An arginine on a strand of the target stood out at this site, a positive charge beside a run of small and hydrophobic side chains. The target was an RNA-binding S4 domain-containing protein from Hyphomicrobiales, and the binder was a nanobody. All structures and binding effects were computed rather than measured, and may be mistaken.

Target sequence: MAAARPEEASPDRARLDVWLWRARVVKTRALAARLAESGHVRVNGRRTTAPGRGVRTGDVLTIALESTVRVLRVADLGARRGPPSEARGLFVELGAAAPLN

Starting nanobody: QVQLQESGGGLVQAGGSLRLSCAASGSTSGIQIMGWYRQAPGKQRELVAVIDGDWTYYADSVKGRFTISRDNAKNTVYLQMDSLRPEDTAVYYCNAISFGPPVEQYWGQGTQVTVSS

Predicted starting complex, target first:
Amino acid sequence: MAAARPEEASPDRARLDVWLWRARVVKTRALAARLAESGHVRVNGRRTTAPGRGVRTGDVLTIALESTVRVLRVADLGARRGPPSEARGLFVELGAAAPLN
Amino acid sequence: QVQLQESGGGLVQAGGSLRLSCAASGSTSGIQIMGWYRQAPGKQRELVAVIDGDWTYYADSVKGRFTISRDNAKNTVYLQMDSLRPEDTAVYYCNAISFGPPVEQYWGQGTQVTVSS
């Protein structure tokens, strides 16, 4: 049985670097790719160095940024890098307090 | 269901040390990520430290002074706080994230840390 789907072609996945960029975790696609390649991202508790790693709705990402760590549950894969209000809808932030006002 | 119990808070002079503990009980086998957050009066809750397997992460304001560690046999996470400053005064909260299905987040009730000058 050889019914393998290419990981990049699956409609229920987005590339890690693309999703990080859409979610406005980082400013550019290049920064997203470097973040993943450097081993600063875990997907469901497992480190990855592959910017093209597939992520799905429900995945939990641990993201080590220069000055902080974010833990995000993927809520939507998105279709583009939109304004900040659209980006906030792509994830649920775990560990964060709600902002004041 | 997971319950988190913090301990070790209190009053300490600037330059002093405290060690916080957070014991997890209940259905703990799915817990992957644990962390410490703090909230000072009138401020938003902020991340202090996170432990995810062999990774540890710290807020810039505490790097070099605080150490997070975890004893999996006791289901306990610790925060060793050295060189304490008055600006470290806050309620410190333990957080745990279970990956089990479903993904769940749990918070402790908090422990007060007060650093006097």

Numbering is sequential along each chain and follows no antibody scheme. At the start, the arginine, target R42, formed salt bridges with D52 and D54 of the binder's CDR2 and lay against binder W55. CDR3 covered target V60, V71 and L94, while framework residues reached target V69 and G95.

## Variant 1: W55->P, F99->L

Combining W55->P in CDR2 with F99->L in CDR3 was predicted to be strongly deleterious. W55 had rested against target H40, V41, R42 and R47, and F99 against N44 and V60, but the variant could not be placed reliably. Proline removes a broad ring and constrains the backbone, a plausible cost, although neither mutation was isolated here.

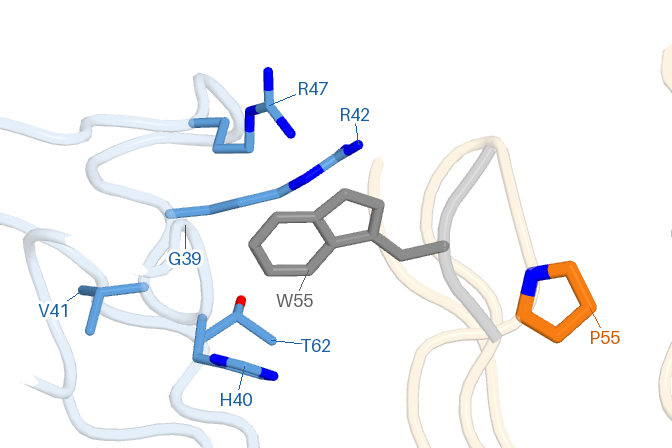
W55->P laid onto the earlier pose, with the old side chain gray, the new one orange, and target residues including H40, R42 and R47 blue. In every panel, a dashed line is a polar contact in that particular model; the text follows the consensus of the predictions, so the two can differ.

## Variant 2: Y57->L

The modelled interface deteriorated with Y57->L in CDR2. Tyrosine had touched target A64 and V69, whereas leucine reached only A64. The binder shifted, making some new contacts but losing others, including the hydrogen bond from its D52 to target T62. The ring may have helped set the binder's orientation.

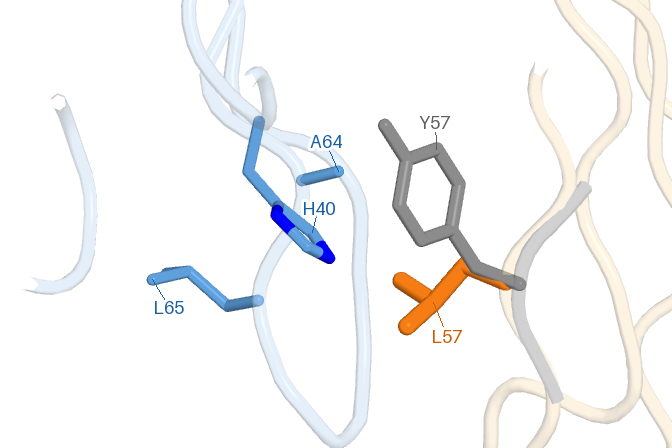
Y57->L near target H40, A64 and L65, with the old binder laid onto the new pose.

## Variant 3: D52->E, Q105->L

D52->E in CDR2 with Q105->L in CDR3 was computed to be highly unfavorable. D52 had bonded to target R42 and T62, and Q105 had lain against L94 while hydrogen-bonding to the G95 backbone. No dependable pose emerged, so the damage could not be assigned to either mutation.

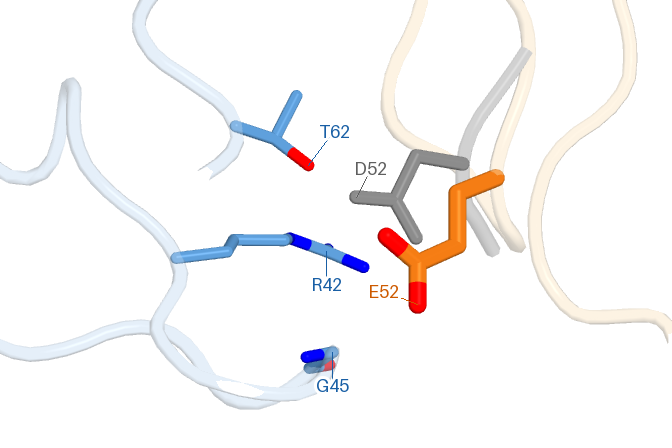
D52->E laid onto the earlier pose, beside target R42, G45 and T62.

## Variant 4: F99->I

F99->I in CDR3 was predicted to be strongly beneficial and gave the best design so far. Isoleucine met the same target residues as phenylalanine, N44 and V60. Elsewhere, binder Y57 left target A64 and gained hydrogen bonds to the backbone of S67 and T68, while binder W55 reached V69. The smaller, branched side chain may have let the binder settle differently, but its own contacts did not explain the gain.

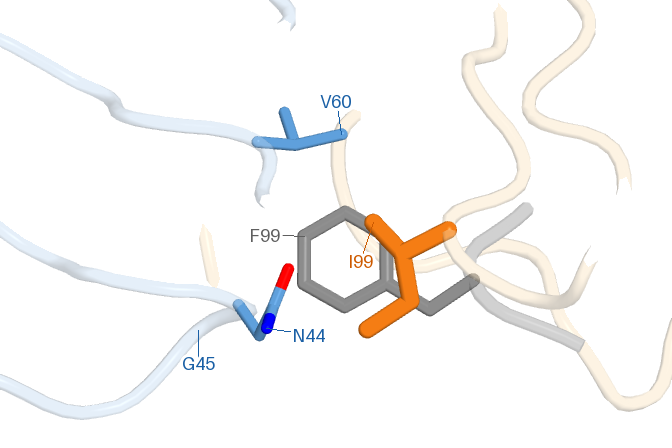
F99->I with target N44, G45 and V60.

## Variant 5: Q105->L

With Q105->L alone, the modelled interface deteriorated sharply. Glutamine had contacted target L94 and the backbone of G95, and the leucine variant had no trustworthy pose. A leucine side chain cannot form hydrogen bonds, which suggested that the amide's link to the target backbone mattered. This mutation may also have been enough to account for variant 3.

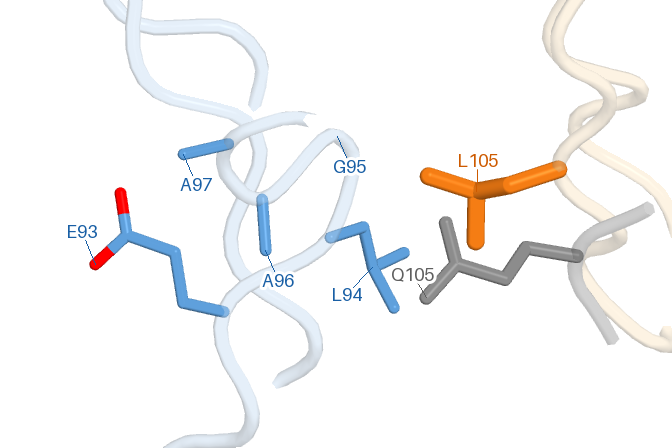
Q105->L beside the target stretch from E93 to A97.

## Variant 6: Q32->N, I33->L

The CDR1 pair Q32->N and I33->L was computed to be very unfavorable. Q32 had rested on target G45, but the shorter asparagine found no lasting partner. I33 had only grazed V60, T62 and V71, and leucine settled against V71. Lost reach or an altered loop shape might have outweighed that firmer contact.

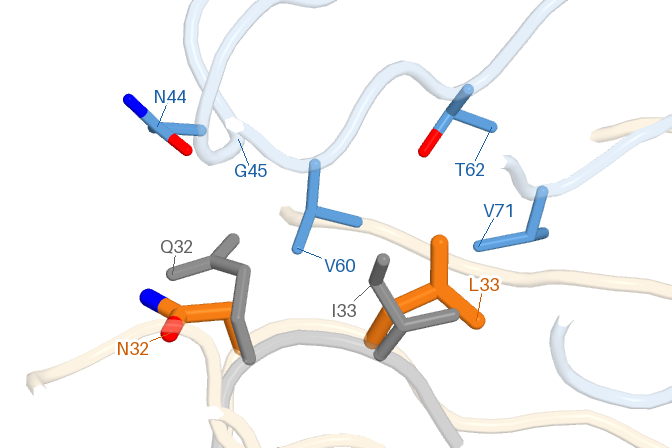
Q32->N and I33->L with target N44, G45, V60, T62 and V71.

## Variant 7: D52->E, N95->W, I99->F

The modelled interface improved with D52->E, N95->W and the reversion I99->F, and all three were carried forward. Glutamate kept the salt bridge to target R42 and the hydrogen bond to T62, and also reached the backbone of G45, a residue that binder Q32 no longer touched. In CDR3, N95 had hardly met target G95, whereas tryptophan covered both G95 and V71. Position 99 still contacted N44 and V60.

A longer acid and a broad ring over hydrophobic surface were both plausible gains, but no single mutation could be credited.

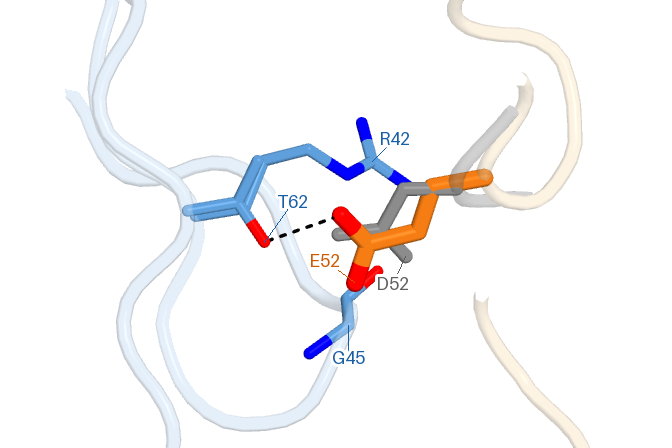
D52->E with target R42, G45 and T62.

## Variant 8: E52->D, Y57->F, W95->N

Together, E52->D, Y57->F and W95->N were predicted to be strongly deleterious. Aspartate still touched target R42 and T62, but without the salt bridge or the bond to G45. F57 kept only V69, losing tyrosine's bonds to the S67 and T68 backbone, and N95 gave up V71 and most of its contact with G95. Three parts of the interface thinned at once, leaving each one's share unknown.

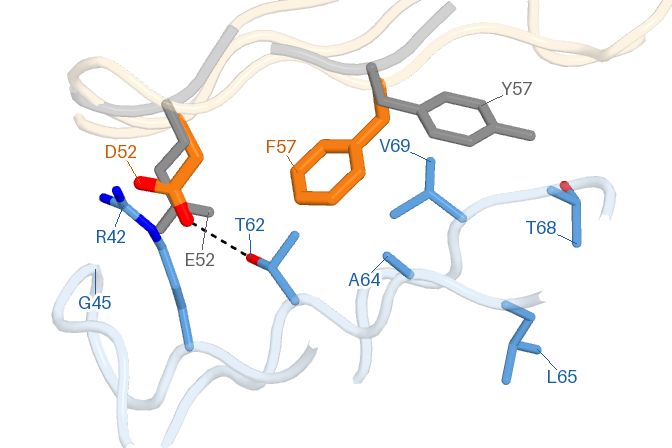
E52->D and Y57->F with target residues including R42, G45, T62, T68 and V69.

## Variant 9: Y57->T

Y57->T was computed to be highly unfavorable. Threonine retained target V69 but lost tyrosine's contacts with S67 and T68. Binder E52 also lost its salt bridge to R42, and binder W55 its contact with V69. A short side chain here seemed to loosen the rest of CDR2.

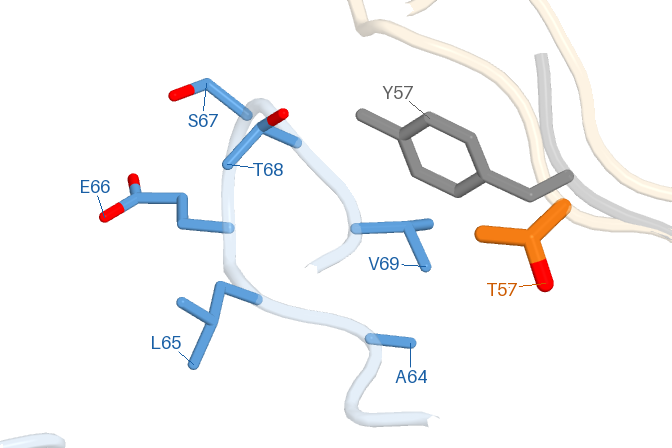
Y57->T beside the target segment from A64 to V69.

## Variant 10: E52->N

The modelled interface deteriorated greatly after E52->N. Glutamate had bonded to target R42, G45 and T62, while the shorter, neutral asparagine merely brushed them. Binder D54 picked up a salt bridge to R42, but this apparently could not replace a carboxylate sitting among all three partners.

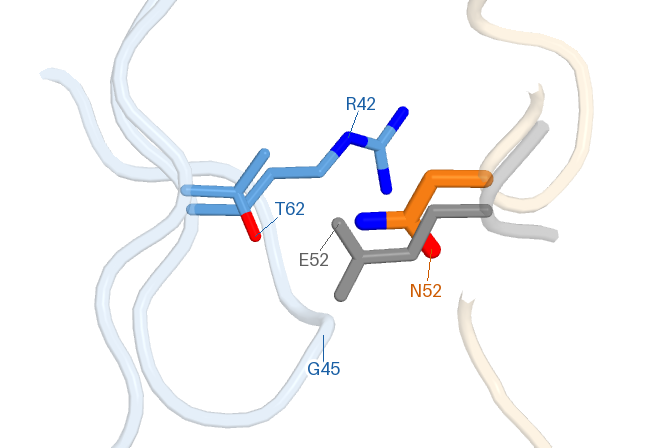
E52->N with target R42, G45 and T62.

## Variant 11: E52->R, Y57->H

E52->R with Y57->H was predicted to be severely deleterious. E52 had paired with target R42 and Y57 had lain along S67 to V69, but the variant could not be positioned with confidence. Repulsion between the new arginine and R42 was a likely cause, though the smaller, more polar histidine could have contributed.

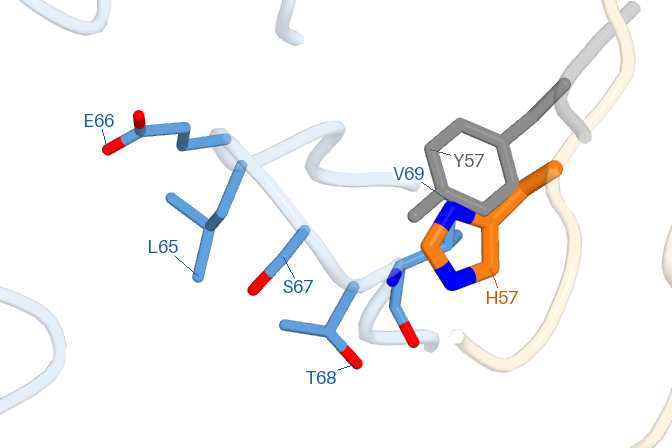
Y57->H beside the target segment from L65 to V69.

## Variant 12: F99->L

On its own, F99->L was computed to be unfavorable. Leucine touched target N44 and V60 just as phenylalanine had, and binder Q32 regained G45, so the contacts did not explain the result. Since isoleucine had been favored in an earlier background, shape probably mattered here beyond size or hydrophobicity.

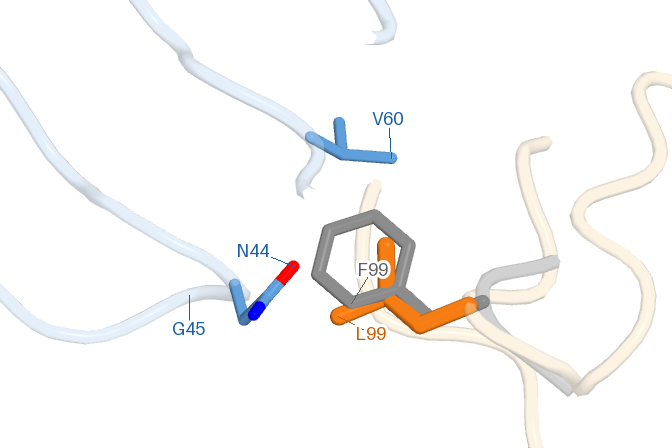
F99->L with target N44, G45 and V60.

## Variant 13: D54->G, Y57->E

The CDR2 mutations D54->G and Y57->E were together predicted to be deleterious. D54 had only skimmed target R42, and glycine made no stable contact. E57 lay against A64 and V69 but lacked tyrosine's links to S67 and T68, while binder V50 came onto V69. A charge beside nonpolar residues, or a more flexible loop, may have been the cost.

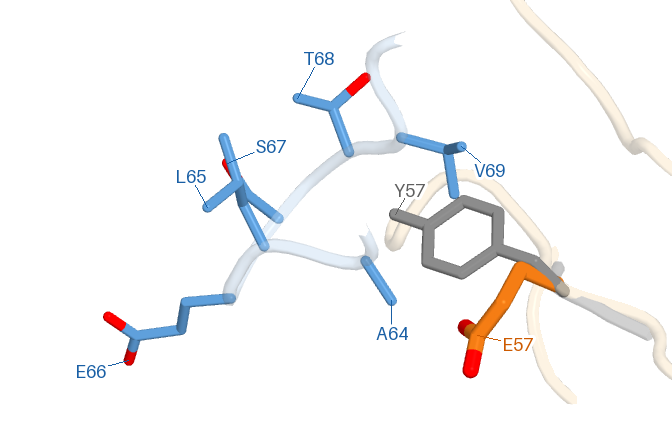
Y57->E beside the target segment from A64 to V69.

## Variant 14: E52->L, W95->N, S98->A

The combination of E52->L, W95->N and S98->A was computed to be very unfavorable. It removed the acid that paired with target R42 and the ring that covered V71 and G95, and no reliable pose remained. S98 in CDR3 had made no consistent contact, so the other two mutations were the likelier causes.

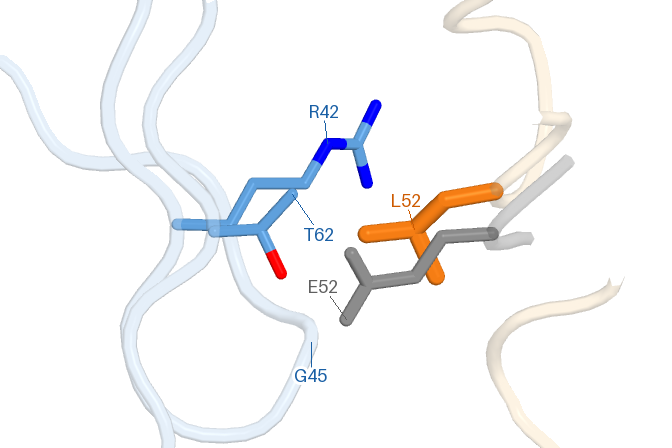
E52->L with target R42, G45 and T62.

## Variant 15: Y57->F, F99->G

With Y57->F and F99->G, the modelled interface deteriorated. F57 lost tyrosine's hydrogen bonds yet still lay along target S67, T68 and V69. Glycine at 99 gave up N44 and V60, and nearby binder I97 lost V71, although binder Q32 reached N44. The emptied space in CDR3 was a plausible cause, but it was not tested alone.

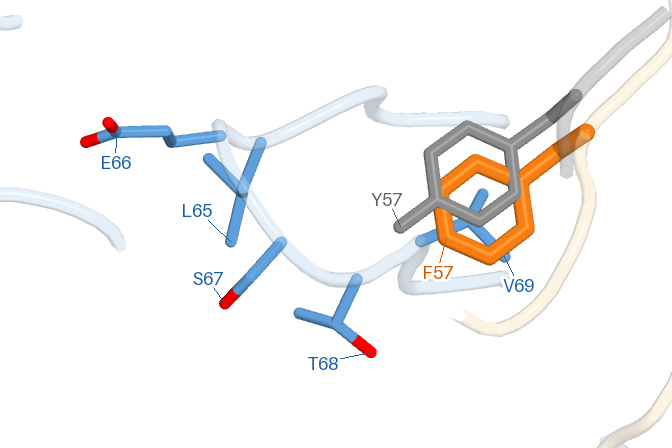
Y57->F beside the target segment from L65 to V69.

## Variant 16: Y57->F, I97->V

Pairing Y57->F with I97->V in CDR3 was predicted to be beneficial, and both entered the best design so far. F57 again lay along target S67, T68 and V69 without hydrogen bonds. Valine kept L94 but released V71, while binder W55 gained A64 and binder F99 gained G45.

The tyrosine hydroxyl thus appeared dispensable in this setting, which pointed toward the accompanying mutations in variants 8 and 15. Which of the present two supplied the gain remained unresolved.

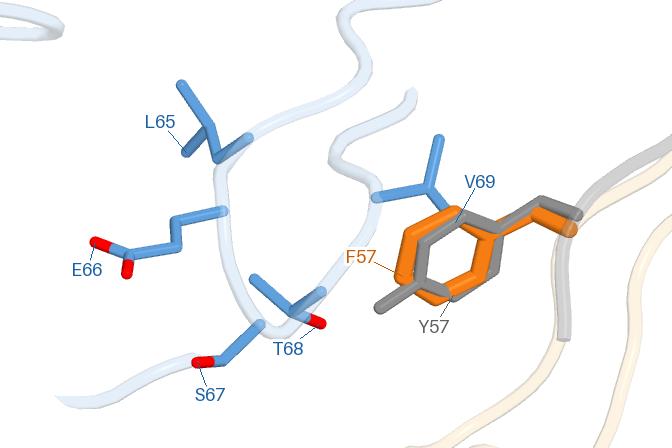
Y57->F with target L65, E66, S67, T68 and V69.

## Variant 17: V50->W

V50->W in CDR2 was computed to be strongly unfavorable. Valine had made no lasting target contact, whereas tryptophan pressed against target T62 and V69. Binder W55 lost V69 and picked up H40, suggesting that the added ring crowded it out of a better position.

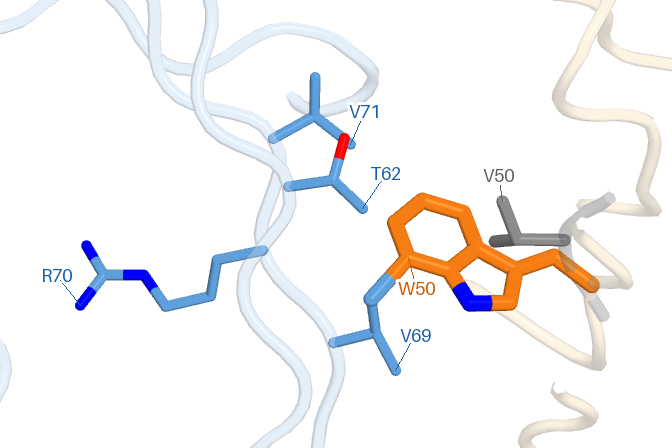
V50->W with target T62, V69, R70 and V71.

## What the predictions favored

The best design overall was variant 16, carrying D52->E, Y57->F, N95->W and I97->V relative to the start. It was computed to be far more favorable than the starting nanobody, with a confidently modelled interface.

Final nanobody: QVQLQESGGGLVQAGGSLRLSCAASGSTSGIQIMGWYRQAPGKQRELVAVIEGDWTFYADSVKGRFTISRDNAKNTVYLQMDSLRPEDTAVYYCWAVSFGPPVEQYWGQGTQVTVSS

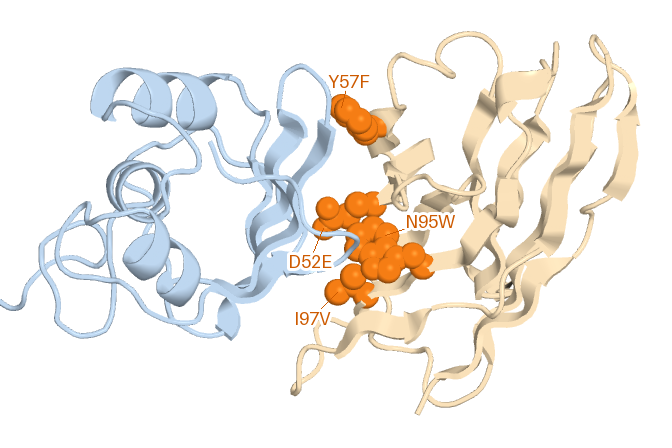
The whole final complex, with the target pale blue, the binder pale orange and the side chains that differ from the start as orange spheres.

In CDR2, the predictions favored an acid at binder position 52, facing target R42 and T62. The best design had glutamate there, hydrogen-bonded to T62, although D54 supplied its salt bridge to R42. Aromatic rings covered the adjoining surface: W55 spanned target R42, T62, A64 and V69, and phenylalanine or tyrosine at 57 followed S67 to V69.

In CDR3, the favored designs placed tryptophan at 95 over target V71 and G95, valine or isoleucine at 97 against L94, and phenylalanine or isoleucine at 99 against N44 and V60. Glutamine at 105 supplied a hydrogen bond to the target G95 backbone.

The predictions argued against a neutral side chain at binder position 52, nonaromatic ones at 57, leucine at 99 or 105, and tryptophan's bulk at 50. Arginine at 52, proline at 55, histidine at 57, glycine at 99 and the CDR1 mutations were also disfavored, though only in combinations.